# Mutational analysis of a minibinder against a KTSC domain-containing protein

The target is a KTSC domain-containing protein, possibly a single domain of it. The site combines strand and loop residues with a few helical ones, offering nonpolar side chains, charged groups and accessible backbone.

Target sequence: MQRQSVSSSRIRSVGYDPETHILEIEFHNKDIYQYIGVPKRIYGKFISESVISKGRFFDGVIKDKFLCRKIKKP

Starting design, a helical minibinder of 92 residues: SRALRDAKTTLAAAYIVLSWWPAQIRKHGLTAQELKDLIREFKKLIREYKKLVKALDAAGTDDPAILAELARVGKKWKKVNNKLNDAIERHQ

Backbone model:
Amino acid sequence: MQRQSVSSSRIRSVGYDPETHILEIEFHNKDIYQYIGVPKRIYGKFISESVISKGRFFDGVIKDKFLCRKIKKP
Amino acid sequence: SRALRDAKTTLAAAYIVLSWWPAQIRKHGLTAQELKDLIREFKKLIREYKKLVKALDAAGTDDPAILAELARVGKKWKKVNNKLNDAIERHQ
Repeated sequence: MQRQSVSSSRIRSVGYDPETHILEIEFHNKDIYQYIGVPKRIYGKFISESVISKGRFFDGVIKDKFLCRKIKKP
Repeated sequence: SRALRDAKTTLAAAYIVLSWWPAQIRKHGLTAQELKDLIREFKKLIREYKKLVKALDAAGTDDPAILAELARVGKKWKKVNNKLNDAIERHQ
């Protein structure tokens, strides 16, 4: 999945597949997680300019709400 | 409704997560039982969530009691999902 860089102390890059509703997050420690069943509107808000802290939004809206798995990427 | 669409998407996501685990179980003898127990609990929660999605659909409105139950079950299976991820990590 292609990811775009974001400005965050914890999150390095974010990708989203609107067909599968999979949100992929790369953290600065190089861990990559896929969050499953994330609606387009939640992704849209997450990447919007109205969200000042991507890390805070992740902790409050995504981290404990959506099922996930850790993936290994070369 | 948006709540119903979100609940259907969440249910579909649970089936996707369920499909990812089989290779890990085949490789871990002692940990296979822990994974089987967690997966059995996860499947039970999927069945409960599916019934609630049907009830929400049949209600024709965003019934607050049904939405609260969907949230309760979702919180439970997220805890199981976290335990599954931890168990897989320990046995890789």

All structures and effects are computed predictions, with nothing measured in a laboratory.

At the start, binder helix 1 lies against target Ile36, Gly37, Arg41, Leu67 and Arg69, helix 2 touches target Leu67, and helix 3 follows the target from Lys63 to Lys72. Each step mutates the working design, the best binder sequence so far.

## 1. Thr9Asn

Thr9Asn is predicted to be severely damaging. Binder Thr9, in helix 1, rests against target Gly37, whereas the variant cannot be placed reliably on the target. Glycine leaves its backbone exposed, and threonine's methyl group may cover it better than a polar amide does. Thr9 stays.

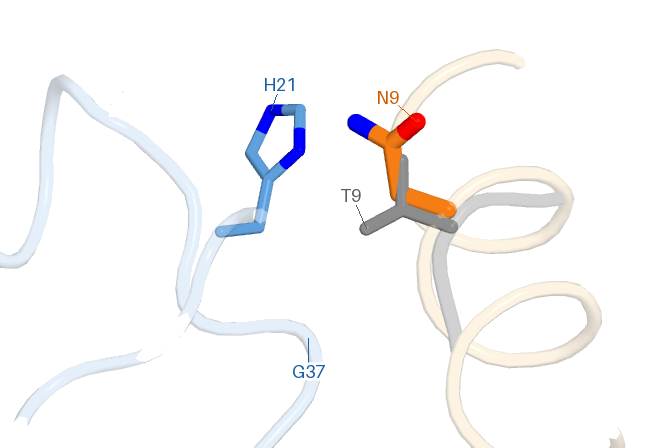
Thr9Asn is overlaid on the earlier design's pose, with the old side chain gray, the new one orange, and target His21 and Gly37 blue. The close-ups each come from a single predicted structure, whose polar contacts are dashed; the description keeps to bonds found in a majority of the models.

## 2. Arg2Lys/Ile16Ala

Predicted binding is reduced by Arg2Lys/Ile16Ala. In helix 1, Arg2 touches the like-charged target Arg41 and Ile16 meets target Ile36; the variant's binding position is uncertain. Alanine may leave too little nonpolar contact, but the two effects cannot be separated. Neither mutation is kept.

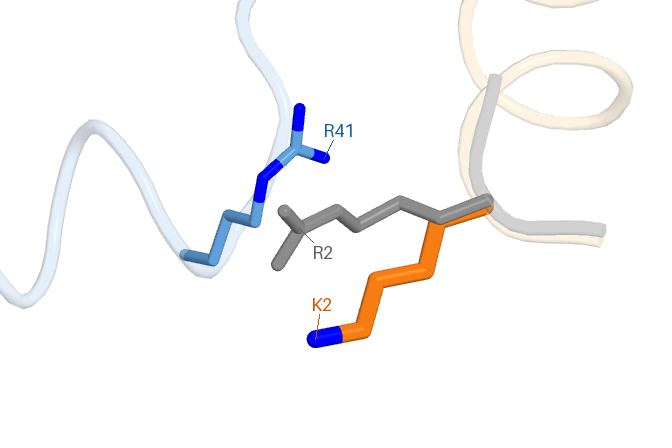
Arg2Lys is shown beside target Arg41.

## 3. Asn85Leu

With Asn85Leu, the modelled interface deteriorates sharply. Asn85, in helix 3, hydrogen-bonds to the backbone of target Cys68, and no dependable complex emerges with leucine. Leucine is similar in size but has no polar side-chain atoms, which suggests that the bond matters. Asn85 is retained.

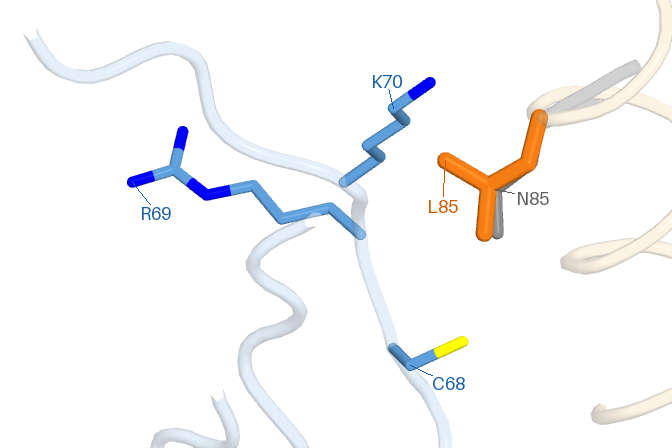
Asn85Leu is overlaid on the earlier design's pose, near target Cys68, Arg69 and Lys70.

## 4. Trp21Phe

Trp21Phe is predicted to be highly advantageous. Trp21, in helix 1, has no consistent partner, while phenylalanine lies against target Arg69. Binder Asn85 gains a hydrogen bond to the backbone of target Lys70, although binder Val17 leaves target Ile36. The smaller ring may let both helices settle against the target strand. This variant becomes the working design.

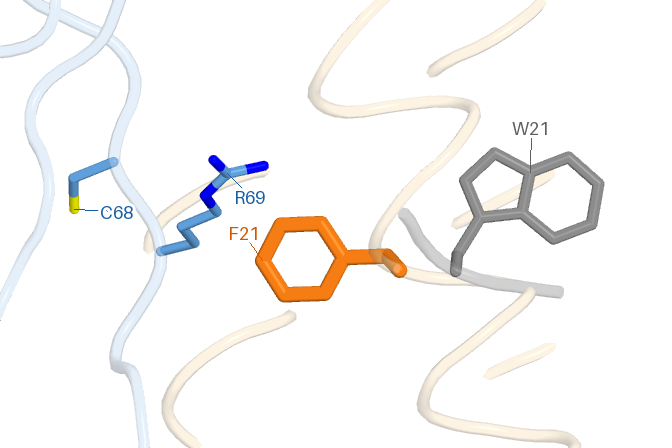
Trp21Phe is shown with target Cys68 and Arg69.

## 5. Glu89Gln

Glu89Gln greatly reduces predicted binding and is discarded. Glu89, in helix 3, forms a salt bridge with target Lys70, which the neutral glutamine only grazes. The contacts gained by binder Phe21 and Asn85 in step 4 also disappear, so the penalty may reflect a wider shift more than the lost charge.

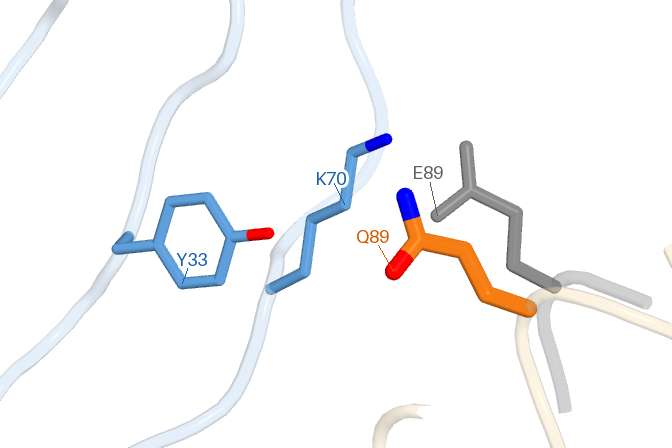
Glu89Gln appears with target Tyr33 and Lys70.

## 6. Trp20Phe

The modelled interface deteriorates greatly with Trp20Phe. Either ring at this helix 1 position contacts target Arg69, but binder Phe21 now loses that partner and binder Asn85 loses its bond to the target Lys70 backbone. The larger indole may hold the arrangement that supports those contacts. Trp20 remains.

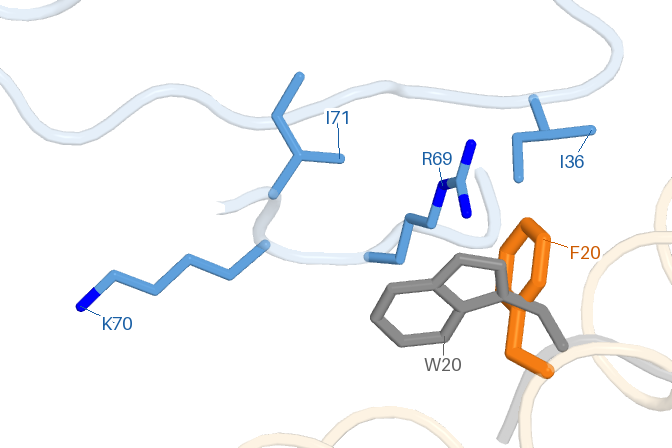
Trp20Phe is drawn with target Ile36, Arg69, Lys70 and Ile71.

## 7. Ile16Gln

Ile16Gln is predicted to be damaging and is dropped. Glutamine touches target Ile36 as isoleucine does, and binder Trp20 gains contact with the same residue. These contacts do not explain the decline.

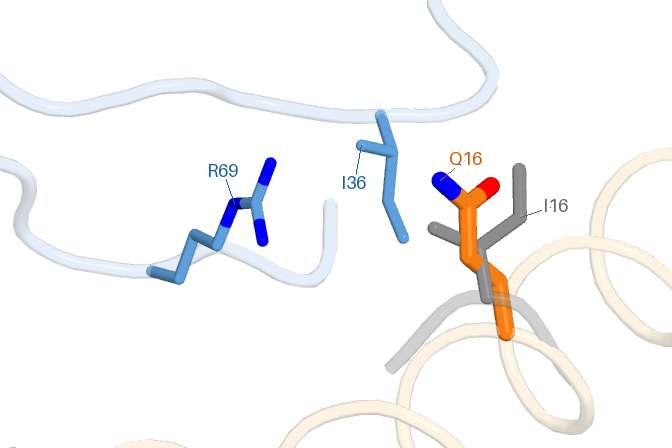
Ile16Gln is shown with target Ile36 and Arg69.

## 8. Pro22Gln/Trp77Leu

Predicted binding is improved by Pro22Gln/Trp77Leu, and both mutations enter the working design. Position 22 has no lasting target contact before or after. In helix 3, Trp77 rests on target Leu67, which Leu77 scarcely reaches. Binder Trp20 gains contact with target Lys70, and binder Asn85 with target Arg69 and Lys70. Meanwhile, target Arg41 loses its packing with binder Arg2 and its salt bridge with binder Asp6, and binder Phe21 leaves target Arg69.

Removing proline may regularize helix 1, and a smaller residue at 77 may let helix 3 sit closer, but neither effect is isolated.

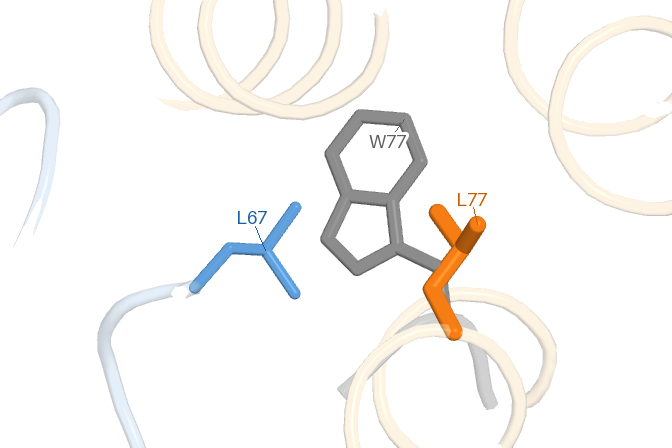
Trp77Leu is shown beside target Leu67.

## 9. Asp6Glu/Gln33Lys

Asp6Glu/Gln33Lys leaves predicted binding essentially unchanged and is not adopted. The longer Glu6 forms a salt bridge with target Arg41, which Asp6 no longer reaches, while binder position 33, in helix 2, stays without a steady partner. Binder Trp20 loses target Lys70. Restoring the bridge brings no evident net benefit in this pair.

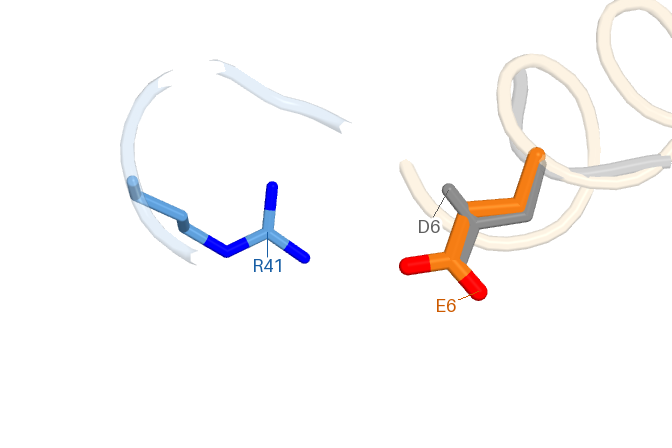
Asp6Glu appears with target Arg41.

## 10. Lys78Gln

Lys78Gln is predicted to be tolerated. Lys78, in helix 3, hydrogen-bonds to the backbone of target Lys63 and Phe66. Glutamine keeps the Phe66 bond and lies against target Asp64, Lys65 and Leu67, while binder Asn82 gains a hydrogen bond to target Asp64. A neutral donor therefore seems sufficient. With no clear gain, the working design keeps Lys78.

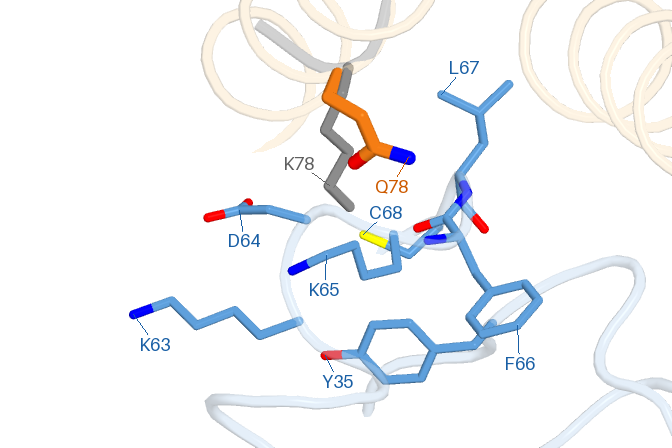
Lys78Gln is drawn with target Tyr35 and Lys63 through Cys68.

## 11. Ala13Gln/Phe21Tyr

Predicted binding is greatly reduced with Ala13Gln/Phe21Tyr. Ala13, in helix 1, sits against target Ile36; glutamine adds a hydrogen bond to that residue's backbone and reaches target Gly37. Either ring at 21 only brushes target Cys68. Binder Thr9 and Val17 lose target Gly37 and Leu67, respectively, although binder Gln92 gains target Lys72. Glutamine may displace helix 1, but the tyrosine hydroxyl could also contribute. Both are discarded.

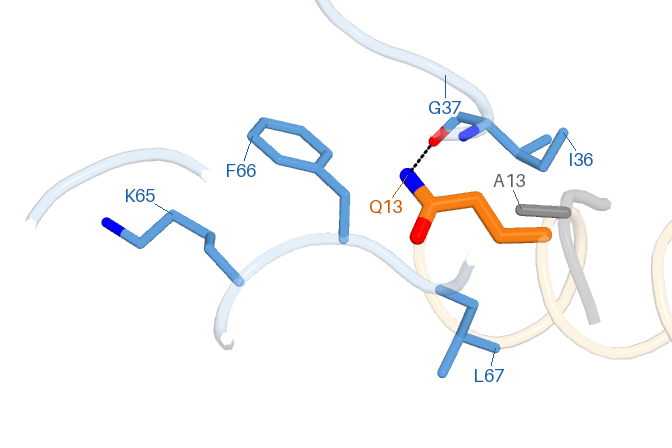
Ala13Gln is shown with target Ile36, Gly37, Lys65, Phe66 and Leu67.

## 12. Lys78Ile/Asn85Glu

The modelled interface deteriorates with Lys78Ile/Asn85Glu. Ile78 preserves the lysine's packing but cannot make its backbone hydrogen bonds. Glu85 still bonds to the backbone of target Lys70, but no longer to Cys68. New contacts from binder Phe42 to target Leu67 and binder Asn82 to target Asp64 do not compensate. Losing hydrogen-bond donors at either position is a plausible cause, and the pair is dropped.

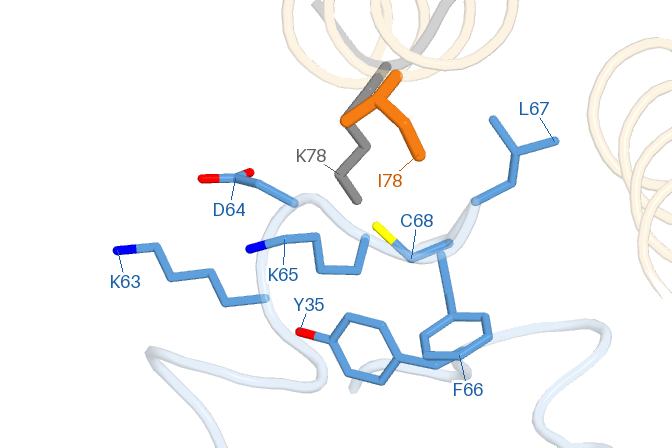
Lys78Ile appears with target Tyr35 and Lys63 through Cys68.

## 13. Arg2Glu/Asn81Met

Arg2Glu/Asn81Met is predicted to be damaging and is not kept. Glu2 removes a like-charge pairing with target Arg41 but hardly contacts it. In helix 3, Met81 touches target Leu67 and Cys68 without the asparagine's hydrogen bond to the Cys68 backbone. Target Leu67 also exchanges binder Val17 for Ala13. The missing bond may be responsible, though neither mutation is tested alone.

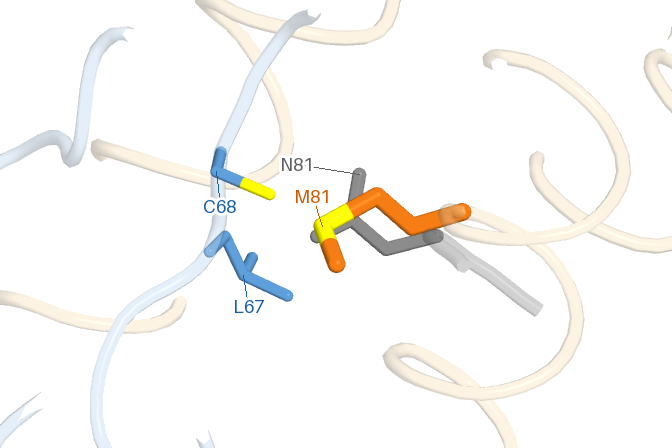
Asn81Met is shown with target Leu67 and Cys68.

## 14. Asn82Leu/Asn85Tyr

Asn82Leu/Asn85Tyr sharply reduces predicted binding. Position 82 only skims target Cys68 in either form. Tyr85 bonds to the backbone of target Arg69 and Lys70 instead of Cys68 and Lys70. Binder Trp20 loses target Lys70 and Ile71, while binder Arg2 and Asp6 return to target Arg41. The bulky ring may shift the binder, although Leu82 could share responsibility. The working design stands.

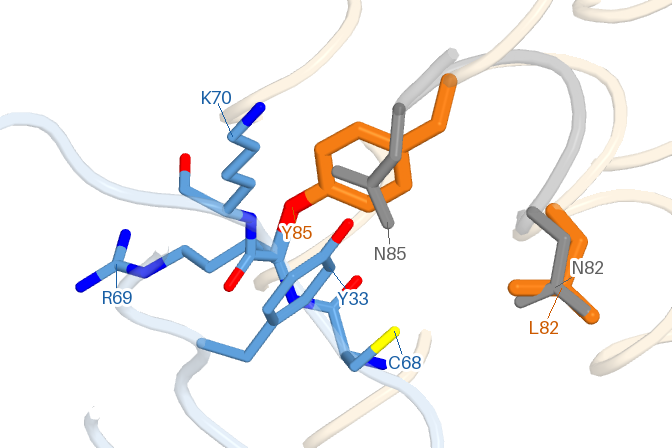
Asn82Leu/Asn85Tyr is drawn with target Tyr33, Cys68, Arg69 and Lys70.

## 15. Ile16Thr/Glu89Ala

Predicted binding is about the same with Ile16Thr/Glu89Ala, which is not carried forward. Threonine, branched like isoleucine, maintains contact with target Ile36. Ala89 gives up the salt bridge to target Lys70 but also removes a negative charge near target Asp31, possibly offsetting the loss. Despite step 5, the bridge appears dispensable in this background.

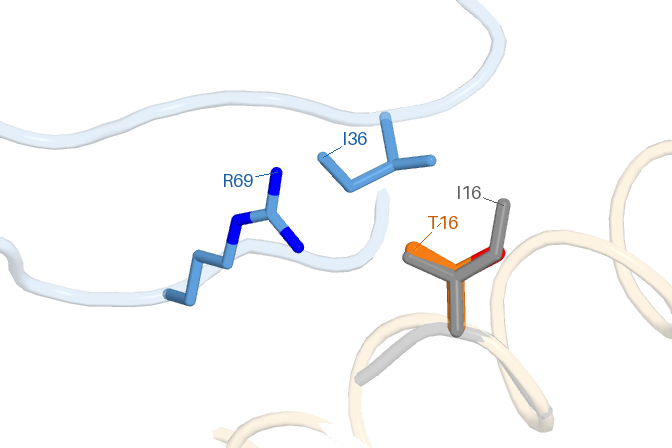
Ile16Thr appears with target Ile36 and Arg69.

## 16. Ile16Glu

Ile16Glu is predicted to be tolerated. The side chain trades nonpolar contact with target Ile36 for packing and a salt bridge with target Arg69, apparently an even exchange. The working design keeps Ile16.

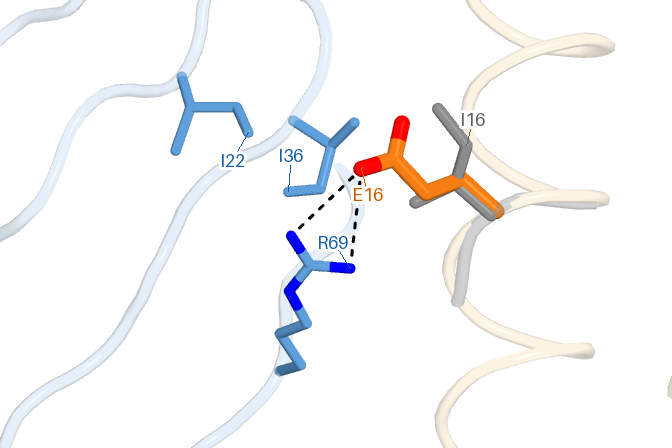
Ile16Glu is shown with target Ile22, Ile36 and Arg69.

## 17. Asn85His

With Asn85His, the modelled interface deteriorates. Histidine lies along target Cys68, Arg69 and Lys70 but makes neither of the asparagine's backbone hydrogen bonds. Binder Trp20 loses target Ile71, while binder Arg2 and Asp6 regain target Arg41. Polarity alone seems insufficient without the amide's geometry, and Asn85 stays.

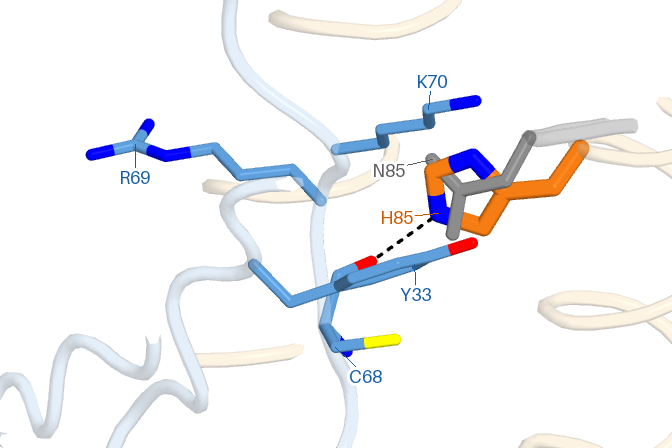
Asn85His is drawn with target Tyr33, Cys68, Arg69 and Lys70.

## 18. Glu89Asp

Glu89Asp leaves the modelled interface about as good as before. The shorter acid preserves the packing and salt bridge with target Lys70 and no longer approaches target Asp31. Relieving that repulsion brings no clear gain, so Glu89 remains.

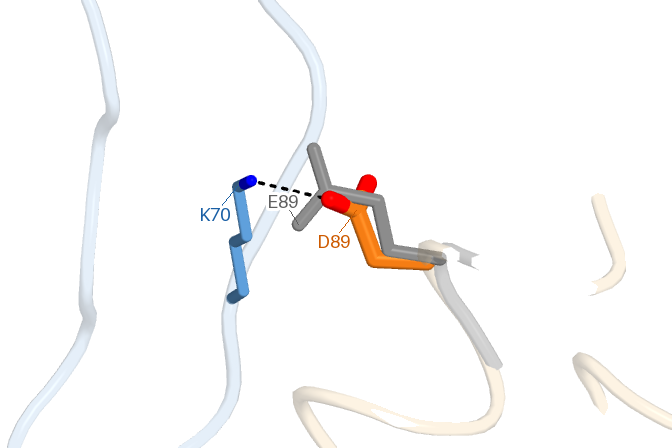
Glu89Asp is shown beside target Lys70.

## 19. Val17Ala/Phe21Asp

Val17Ala/Phe21Asp is predicted to be strongly damaging and is rejected. Val17, in helix 1, covers target Leu67 and Cys68, whereas alanine only grazes target Ile36. Asp21 lacks even the phenylalanine's faint contact with target Cys68. Binder Trp20 shifts from target Lys70 and Ile71 toward Ile36, and binder Asn85 leaves target Arg69. Reduced nonpolar bulk, the added charge or both may unseat helix 1.

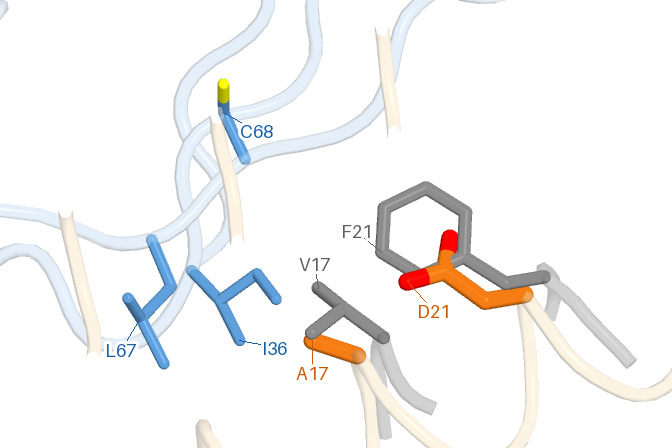
Val17Ala/Phe21Asp appears with target Ile36, Leu67 and Cys68.

## Final design and target preferences

The best design carries Trp21Phe/Pro22Gln/Trp77Leu, from steps 4 and 8. Its predicted binding is greatly improved over the start, and its interface is modelled with confidence.

Final sequence: SRALRDAKTTLAAAYIVLSWFQAQIRKHGLTAQELKDLIREFKKLIREYKKLVKALDAAGTDDPAILAELARVGKKLKKVNNKLNDAIERHQ

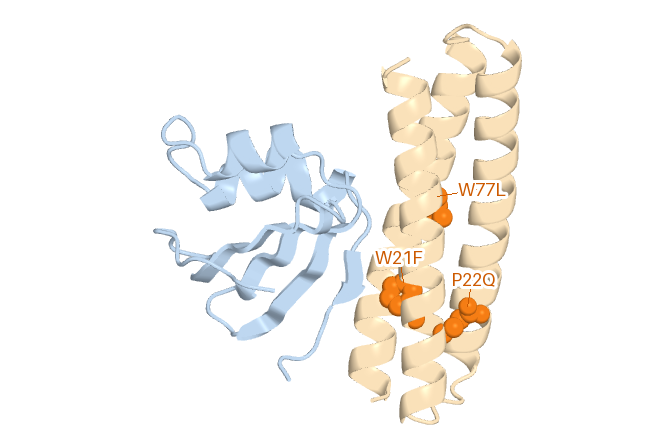
The final complex shows the target in pale blue and the binder in pale orange, with side chains that differ from the start as orange spheres.

The predictions favor a binder whose helix 3 hydrogen-bonds to the target backbone between Lys63 and Lys70. Asparagine at 85 has the strongest support, since every variant replacing it fares worse. Position 78 accepts lysine or glutamine as a donor, and a paired mutation points to asparagine at 81.

On helix 1, they favor threonine at 9 against target Gly37, tryptophan at 20 across target Arg69 to Ile71, and phenylalanine over tryptophan at 21. Paired mutations also suggest a small residue at 13, valine at 17 over target Leu67, and Gln22 together with Leu77 in helix 3. Binder positions 16 and 89 accept some substitutions in the final background, although glutamine at either is damaging in an earlier one, and added salt bridges bring no clear gain. The changes to avoid, according to the predictions, are those that trade backbone hydrogen bonds for bulk or strip nonpolar surface from the middle of helix 1.